The starting design was an antibody Fv modelled against a THAP-type domain-containing protein from Parasteatoda tepidariorum, with loops from both VH and VL on the target's surface. All structures and effects on binding described here came from computation, and none was measured.

Target: MPRTCSVFGCRGNFRYGPKVSAFRFPRDPELAKIWAKCTMRKDFKPLENSRICELHFHKDDIIREISGFDEKTNRLITCRLQNPRMRKGAVPLYPLAP

Starting design: VH: EVQLQQSGPELVKPGASVKMSCKASGYTFTSYWMHWVKQKPGQGLEWIGYISIAFDDTKYNEKFKGKATLTSDKSSSTAYMELSSLTSEDSAVYYCARLYDDGYWGQGTLVTVSA VL: DIVMTQSPATLSVTPGDRVSLSCRASQSVDDDVHWYRQKSHESPRLLIKYADELDSGIPSRFSGSGSGSDFTLSINSVEPEDVGVYYCQNSYDLPYTFGSGTKLEIK

Predicted structure:
Amino acid sequence: MPRTCSVFGCRGNFRYGPKVSAFRFPRDPELAKIWAKCTMRKDFKPLENSRICELHFHKDDIIREISGFDEKTNRLITCRLQNPRMRKGAVPLYPLAP
Amino acid sequence: EVQLQQSGPELVKPGASVKMSCKASGYTFTSYWMHWVKQKPGQGLEWIGYISIAFDDTKYNEKFKGKATLTSDKSSSTAYMELSSLTSEDSAVYYCARLYDDGYWGQGTLVTVSA
Amino acid sequence: DIVMTQSPATLSVTPGDRVSLSCRASQSVDDDVHWYRQKSHESPRLLIKYADELDSGIPSRFSGSGSGSDFTLSINSVEPEDVGVYYCQNSYDLPYTFGSGTKLEIK
Repeated sequence: MPRTCSVFGCRGNFRYGPKVSAFRFPRDPELAKIWAKCTMRKDFKPLENSRICELHFHKDDIIREISGFDEKTNRLITCRLQNPRMRKGAVPLYPLAP
Repeated sequence: EVQLQQSGPELVKPGASVKMSCKASGYTFTSYWMHWVKQKPGQGLEWIGYISIAFDDTKYNEKFKGKATLTSDKSSSTAYMELSSLTSEDSAVYYCARLYDDGYWGQGTLVTVSA
Repeated sequence: DIVMTQSPATLSVTPGDRVSLSCRASQSVDDDVHWYRQKSHESPRLLIKYADELDSGIPSRFSGSGSGSDFTLSINSVEPEDVGVYYCQNSYDLPYTFGSGTKLEIK
């Protein structure tokens, strides 16, 4: 399962912690710096594979399904993503105290 | 159009150093990591390290610590790699790349170390 | 270091064949595996990222699957332009590592 969460005090994906989706830092450098600040770790510099887990985002920021309109059947088709995705521009909530 | 333009081939003697460049264009230089990859003739790929442009932070494969030094210049959108104390084992093509971040690779810089 | 073991070393096929290339990691790497093709005298080209996502511009005959430690790249109908060496690569942990490659040839 995903890499452990970078937020200070979070147990996401740790051995005895909850199993959660974890997301890469965004490519936009200003947003990435905001995410780094939200880890509550002094002078944190993310690795390319550093992640923040779903526990730190509003549930509406997490994309778990993709829908498309099928013009032949005139239906909305919804497929569940194997791996949830983060909405572009999402900002982590203030980190929870351990 | 994204391009990673690398400096030309180098023919150097053992013990010398070489510094090669990788000029990026067509994208926001600070939004991506720049990776460096070694390929000896007829052989596979070996990851050297990366530089995080936004955070000015470098990570190296332990095998290349002391051998390679990665730097960047944001004003010219150029990444650099310096190889020191060259031996015949350093003769290779060296790529700069965004690696799996949309798959852009430079054309490679051939380094030939010959006595 | 995470070892990426590719098999077979060489695969000789006829155009139109369906082929599968194997990559095994020495530990679980989640879906942090990427596939490249390197044609003779060219830079590597990213084909698949994160085990199963096609890179932009890659033909739909390519697909990837797997998670954890066992990964597969499939080509459902090989074309002559697919000749080259295919590498898998781990981005789960540092140092990033590549497999030794699978050479795809046309008979």

Numbering is sequential along each chain. Target E48 was ringed by VH W33, H35, Y50 and Y100 and VL Y96. VH F55 lay against a helix and a neighbouring loop, while aspartates paired with target R3, R27 and R51. Each variant was built on and compared with the working design, the best so far.

The first variant was VH Y100→P/D101→R. Y100 had hydrogen-bonded to target E48, and D101 had formed a salt bridge with target R27. Predicted binding was greatly reduced, with no reliable pose. Proline cannot donate that hydrogen bond and arginine would repel R27, so either could have been responsible.

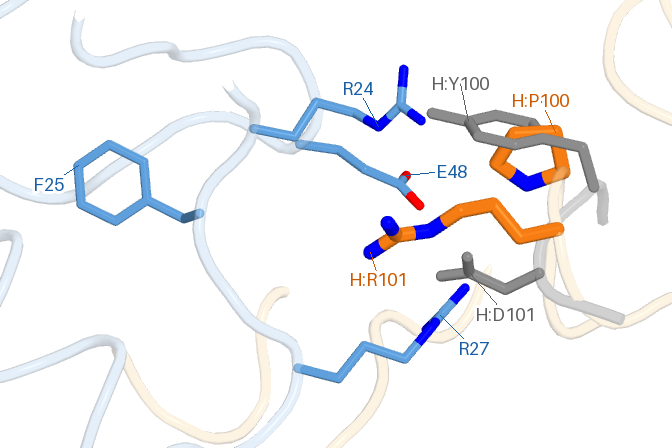
VH Y100→P/D101→R near target R24, R27 and E48, with old side chains gray, new ones orange and target residues blue. These views use one predicted model apiece and draw its polar contacts as dashes; the text goes by what most predictions agree on, which may be fewer bonds.

VH F55→M/VL Y92→H replaced a ring lying on target A32, K33, A36, K45 and P46, and a tyrosine whose backbone bonded to target R3 and N49. The variant was predicted to bind far more weakly, and its placement was uncertain. Methionine may have covered the patch poorly, though the histidine's effect could not be separated.

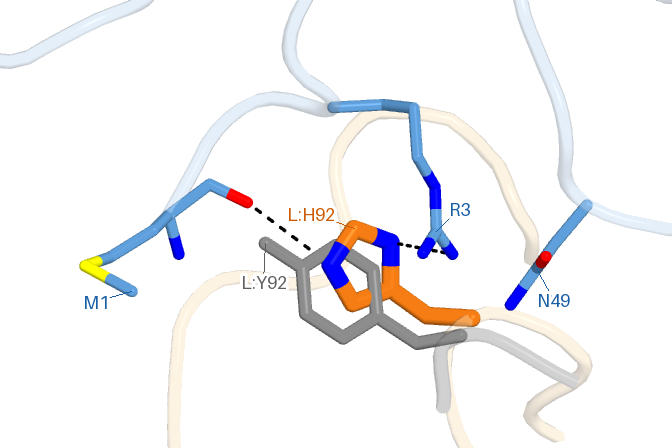
VL Y92→H beside target M1, R3 and N49.

VH F55→Y/D101→S altered the same ring along with the aspartate paired with target R27. This was predicted to be very damaging, and no dependable pose emerged. Losing the salt bridge or crowding a hydroxyl into the patch might explain it.

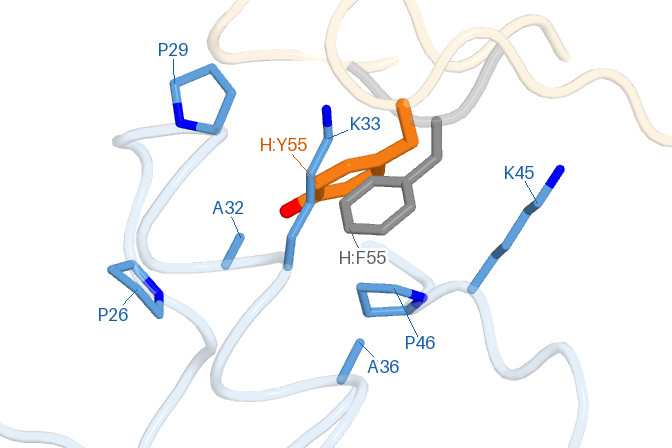
VH F55→Y among target A32, K33, A36, K45 and P46.

VL D52→P changed a CDR-L2 residue with no steady target contact. Predicted binding was essentially unchanged, and the substitution was not kept. Proline also stayed clear of the target, although VH W33 gained contact with target L47.

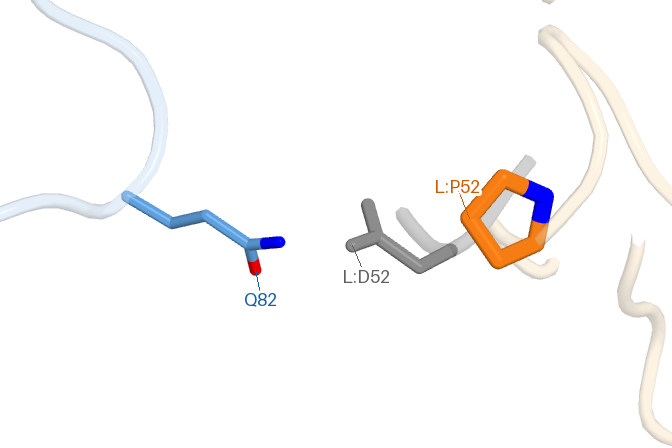
VL D52→P with target Q82.

VH Y100→F removed only the hydroxyl from the tyrosine bonded to target E48. By the model, this variant was much less likely to bind, and it had no trustworthy pose. The carboxylate of E48 probably needed a polar partner here.

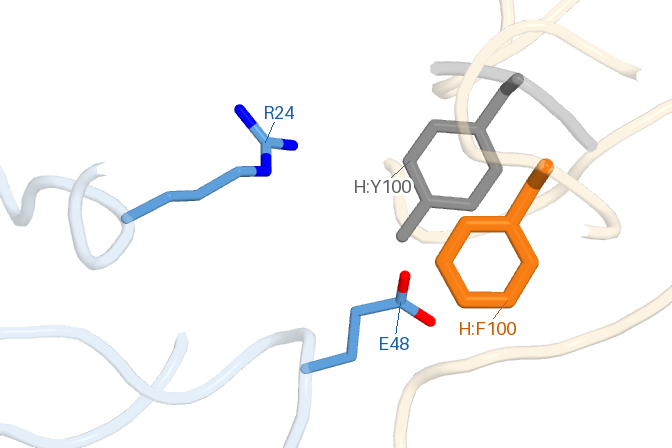
VH Y100→F near target R24 and E48.

VH Y100→K/VL Y92→W changed that tyrosine and the one whose backbone held target R3 and N49. The pair was predicted to be tolerated, without displacing the working design. Lysine lay against E48, while tryptophan kept the backbone bonds and added packing on R3. A positive charge may suit E48 where a bare ring did not, or tryptophan may have offset a loss.

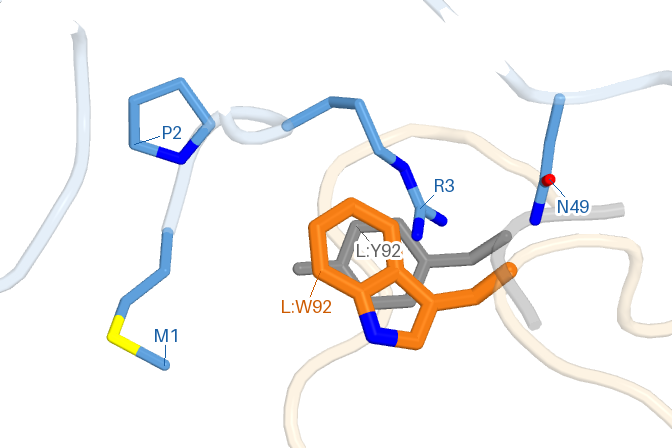
VL Y92→W beside target M1, P2, R3 and N49.

In VH W33→Y/A54→L, the tryptophan had rested on target E48 and the alanine had only grazed target P29 and K33. The variant was predicted to bind more tightly and became the working design. Y33 hydrogen-bonded to the backbone of target P46 and packed against L47 and E48. L54 reached P29 and K33, although VH F55 lost target A32. Both the new hydroxyl and the longer nonpolar side chain plausibly helped.

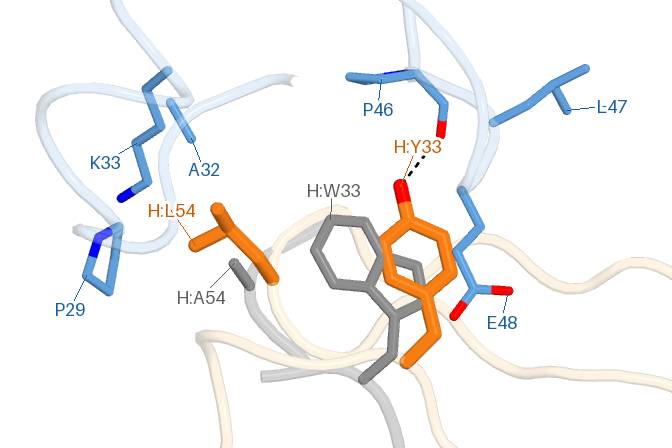
VH W33→Y/A54→L with target P29, K33, P46, L47 and E48.

VH H35→A/Y50→R replaced two hydrogen-bond partners of target E48, with Y50 holding its backbone and also packing against it. The pair was expected to reduce affinity sharply, and the model found no settled pose. Despite its complementary charge, arginine may have fitted poorly in a site that had also lost the histidine.

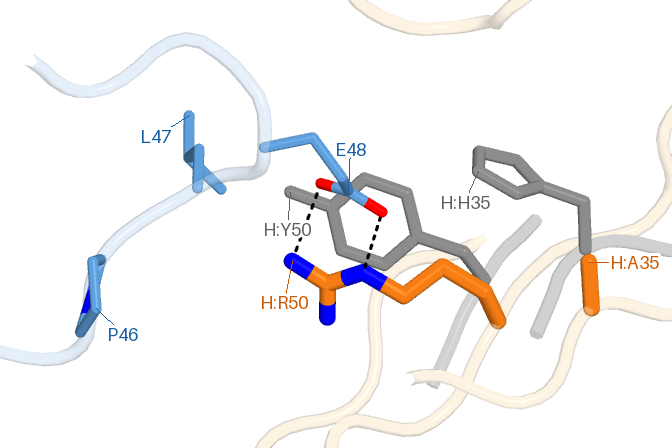
VH H35→A/Y50→R beside target P46, L47 and E48.

VH Y32→E exchanged a ring packed against target R27 for an acid. Predicted binding was reduced. E32 formed a salt bridge with R27, but VH S31 lost its bond to that residue's backbone, VH R98 came close to its like charge, and VH Y33 lost target P46 and L47. The ring had probably positioned this region better than an extra ion pair could.

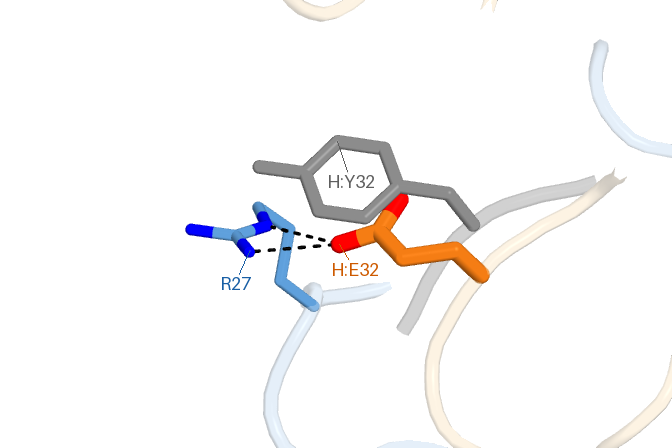
VH Y32→E beside target R27.

VH Y32→T/VL Y50→K replaced the same ring and a tyrosine that had packed against and hydrogen-bonded to target R24. This variant was predicted to bind more weakly. Threonine made no lasting contact, lysine sat near target R24 and R51, and the hydrogen bonds from VH S31 and H35 disappeared. Lost packing and charge repulsion were both plausible causes.

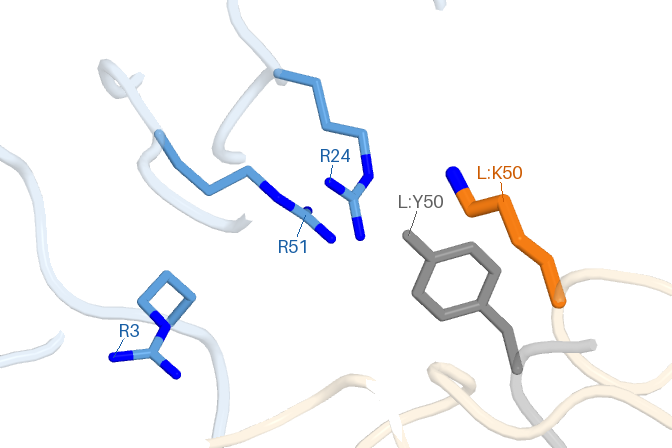
VL Y50→K near target R3, R24 and R51.

VL Y96→F took away another hydroxyl bonded to target E48. The substitution was expected to reduce affinity. Phenylalanine only brushed E48 and N49, suggesting that the hydrogen bond was this position's main contribution.

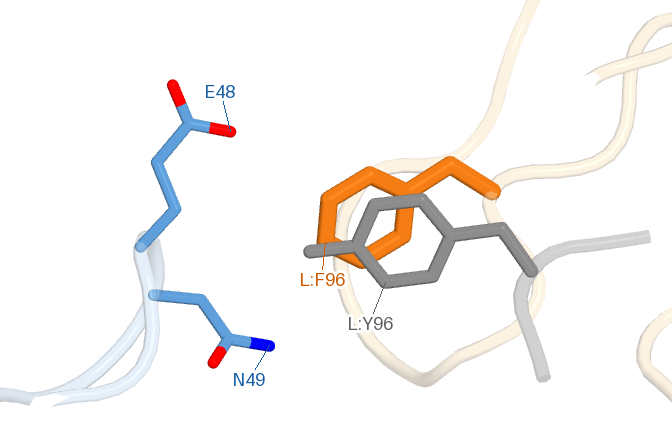
VL Y96→F beside target E48 and N49.

VL L94→F enlarged a CDR-L3 residue that had scarcely reached target L47. Predicted binding improved, and F94 entered the working design. The ring packed against target L47 and N49, while VL Y92 gained target P2 and VH F55 regained A32. Better filling of this space apparently outweighed the loss of the VH H35 bond to E48 and of packing by VH K59 and Y100.

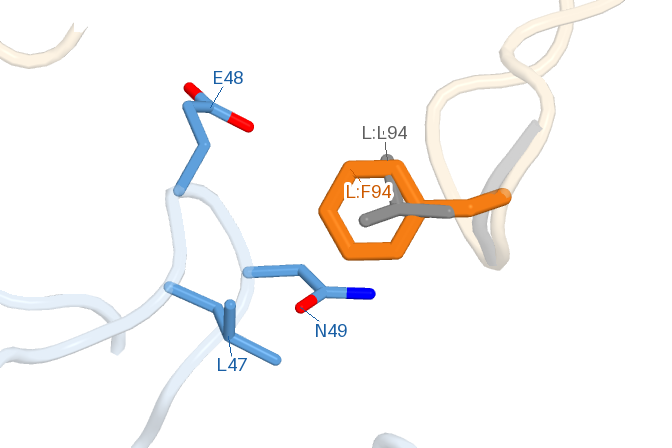
VL L94→F with target L47, E48 and N49, the old binder laid onto the new pose.

VL D30→F/D31→S replaced aspartates that by then formed a salt bridge with target R3 and a hydrogen bond with target N83, respectively. Predicted binding stayed about the same, and neither substitution was kept. F30 packed against target M1 and P2, S31 hardly reached N83, and VL D32 lost its bridge to R3. New packing may have balanced the lost polar contacts.

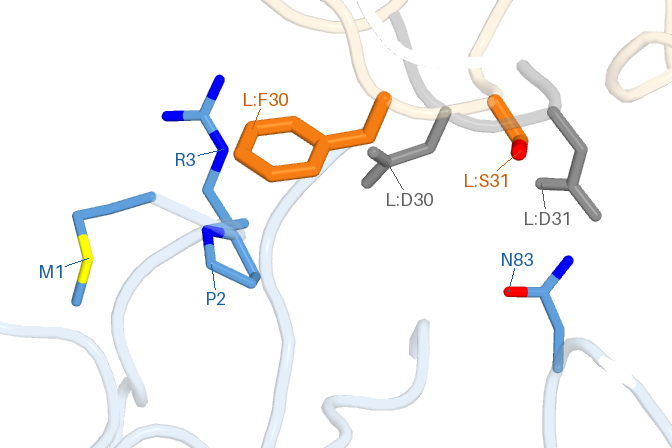
VL D30→F/D31→S near target M1, P2, R3 and N83.

VH R98→A/VL F94→L removed an arginine with no steady target contact and the ring on target L47 and N49. The model made this variant less likely to bind. Leucine again fell mostly short of L47, and the contacts of VH H35, K59 and Y100 returned. This agreed with the earlier preference for F94, though R98→A may have contributed.

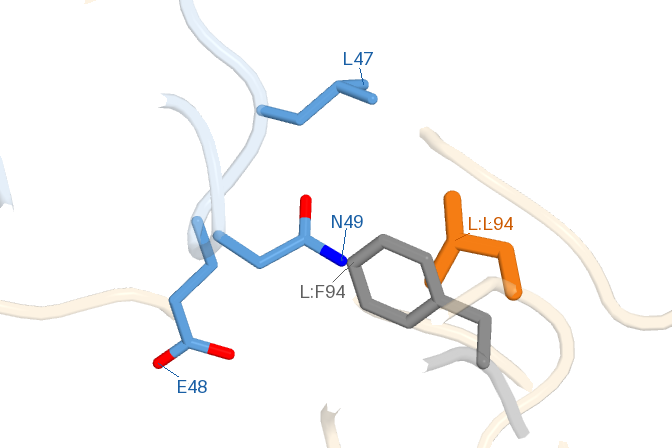
VL F94→L beside target L47, E48 and N49.

VH L54→S/K59→L changed the leucine on target P29 and K33 and a lysine just skimming target L47. The pair was predicted to be strongly damaging. Serine kept only P29, L59 made no stable contact, and VH Y33 lost L47. Other contacts were gained, so these shifts did not readily explain the size of the drop.

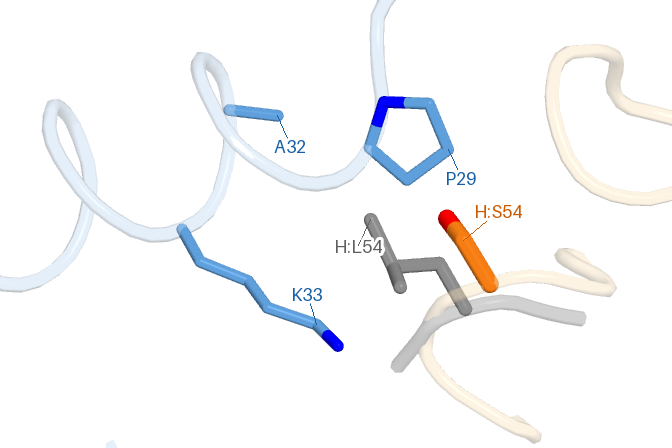
VH L54→S near target P29, A32 and K33.

VH Y33→L/VL F94→Y altered two rings flanking target L47, with Y33 also engaging P46 and E48 and F94 touching N49. Predicted binding was much weaker, and no convincing pose was found. Leucine may have offered too little surface, or the added hydroxyl may have lacked room.

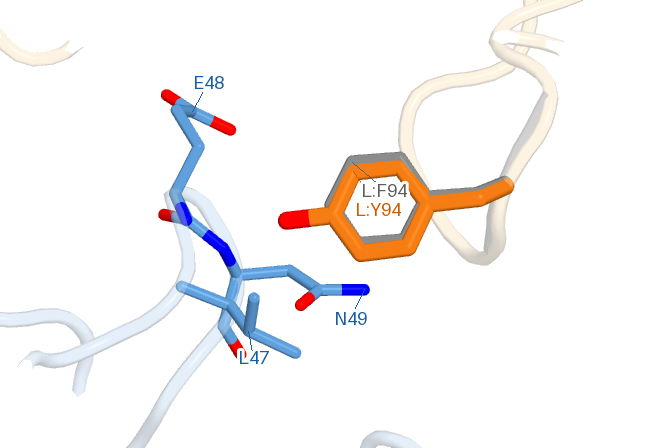
VL F94→Y with target L47, E48 and N49, the variant laid onto the earlier design's pose.

VH F55→W/VL Y50→Q changed the ring on target A32, A36, K45 and P46, and a tyrosine that now only grazed target R24. The pair was expected to enhance affinity and was carried forward. W55 added target K33 to that patch, whereas Q50 made no steady contact. VH Y33 lost P46 and L47, and VH L54 lost K33. The broader ring was the likelier source of the gain, but it was not tested alone.

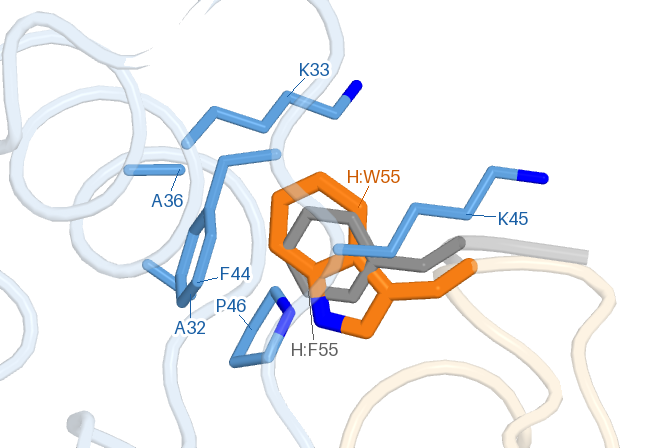
VH F55→W among target A32, K33, A36, F44, K45 and P46.

The best design overall carried VH W33→Y/A54→L/F55→W and VL Y50→Q/L94→F. It was predicted to bind far more tightly than the starting design, with moderate confidence in the modelled interface.

Final design: VH: EVQLQQSGPELVKPGASVKMSCKASGYTFTSYYMHWVKQKPGQGLEWIGYISILWDDTKYNEKFKGKATLTSDKSSSTAYMELSSLTSEDSAVYYCARLYDDGYWGQGTLVTVSA VL: DIVMTQSPATLSVTPGDRVSLSCRASQSVDDDVHWYRQKSHESPRLLIKQADELDSGIPSRFSGSGSGSDFTLSINSVEPEDVGVYYCQNSYDFPYTFGSGTKLEIK

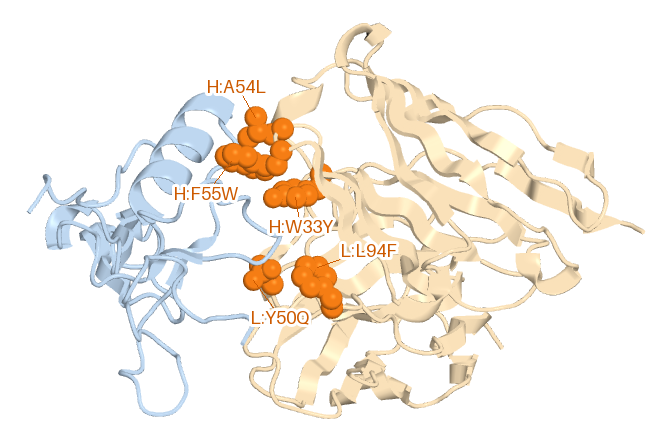
The whole final complex, with the target pale blue, the binder pale orange and side chains differing from the start as orange spheres.

The predictions favored a binder that surrounded target E48 with polar aromatics, particularly tyrosines at VH 100 and VL 96, supported by VH Y33 and Y50. They also favored broad packing on either side: phenylalanine at VL 94 against target L47 and N49, and leucine and tryptophan at VH 54 and 55 over the helix and adjoining loop. Of these packing gains, only F94 was isolated. Target R27 was best served by a ring at VH 32 with D101 nearby, and VL aspartates complemented target R3 and R51, although D30 and D31 could be replaced together. The predictions argued against stripping hydroxyls from around E48 or trading VH Y32 for an acid and, less cleanly, against shrinking the packing residues or placing positive charges beside the target's arginines.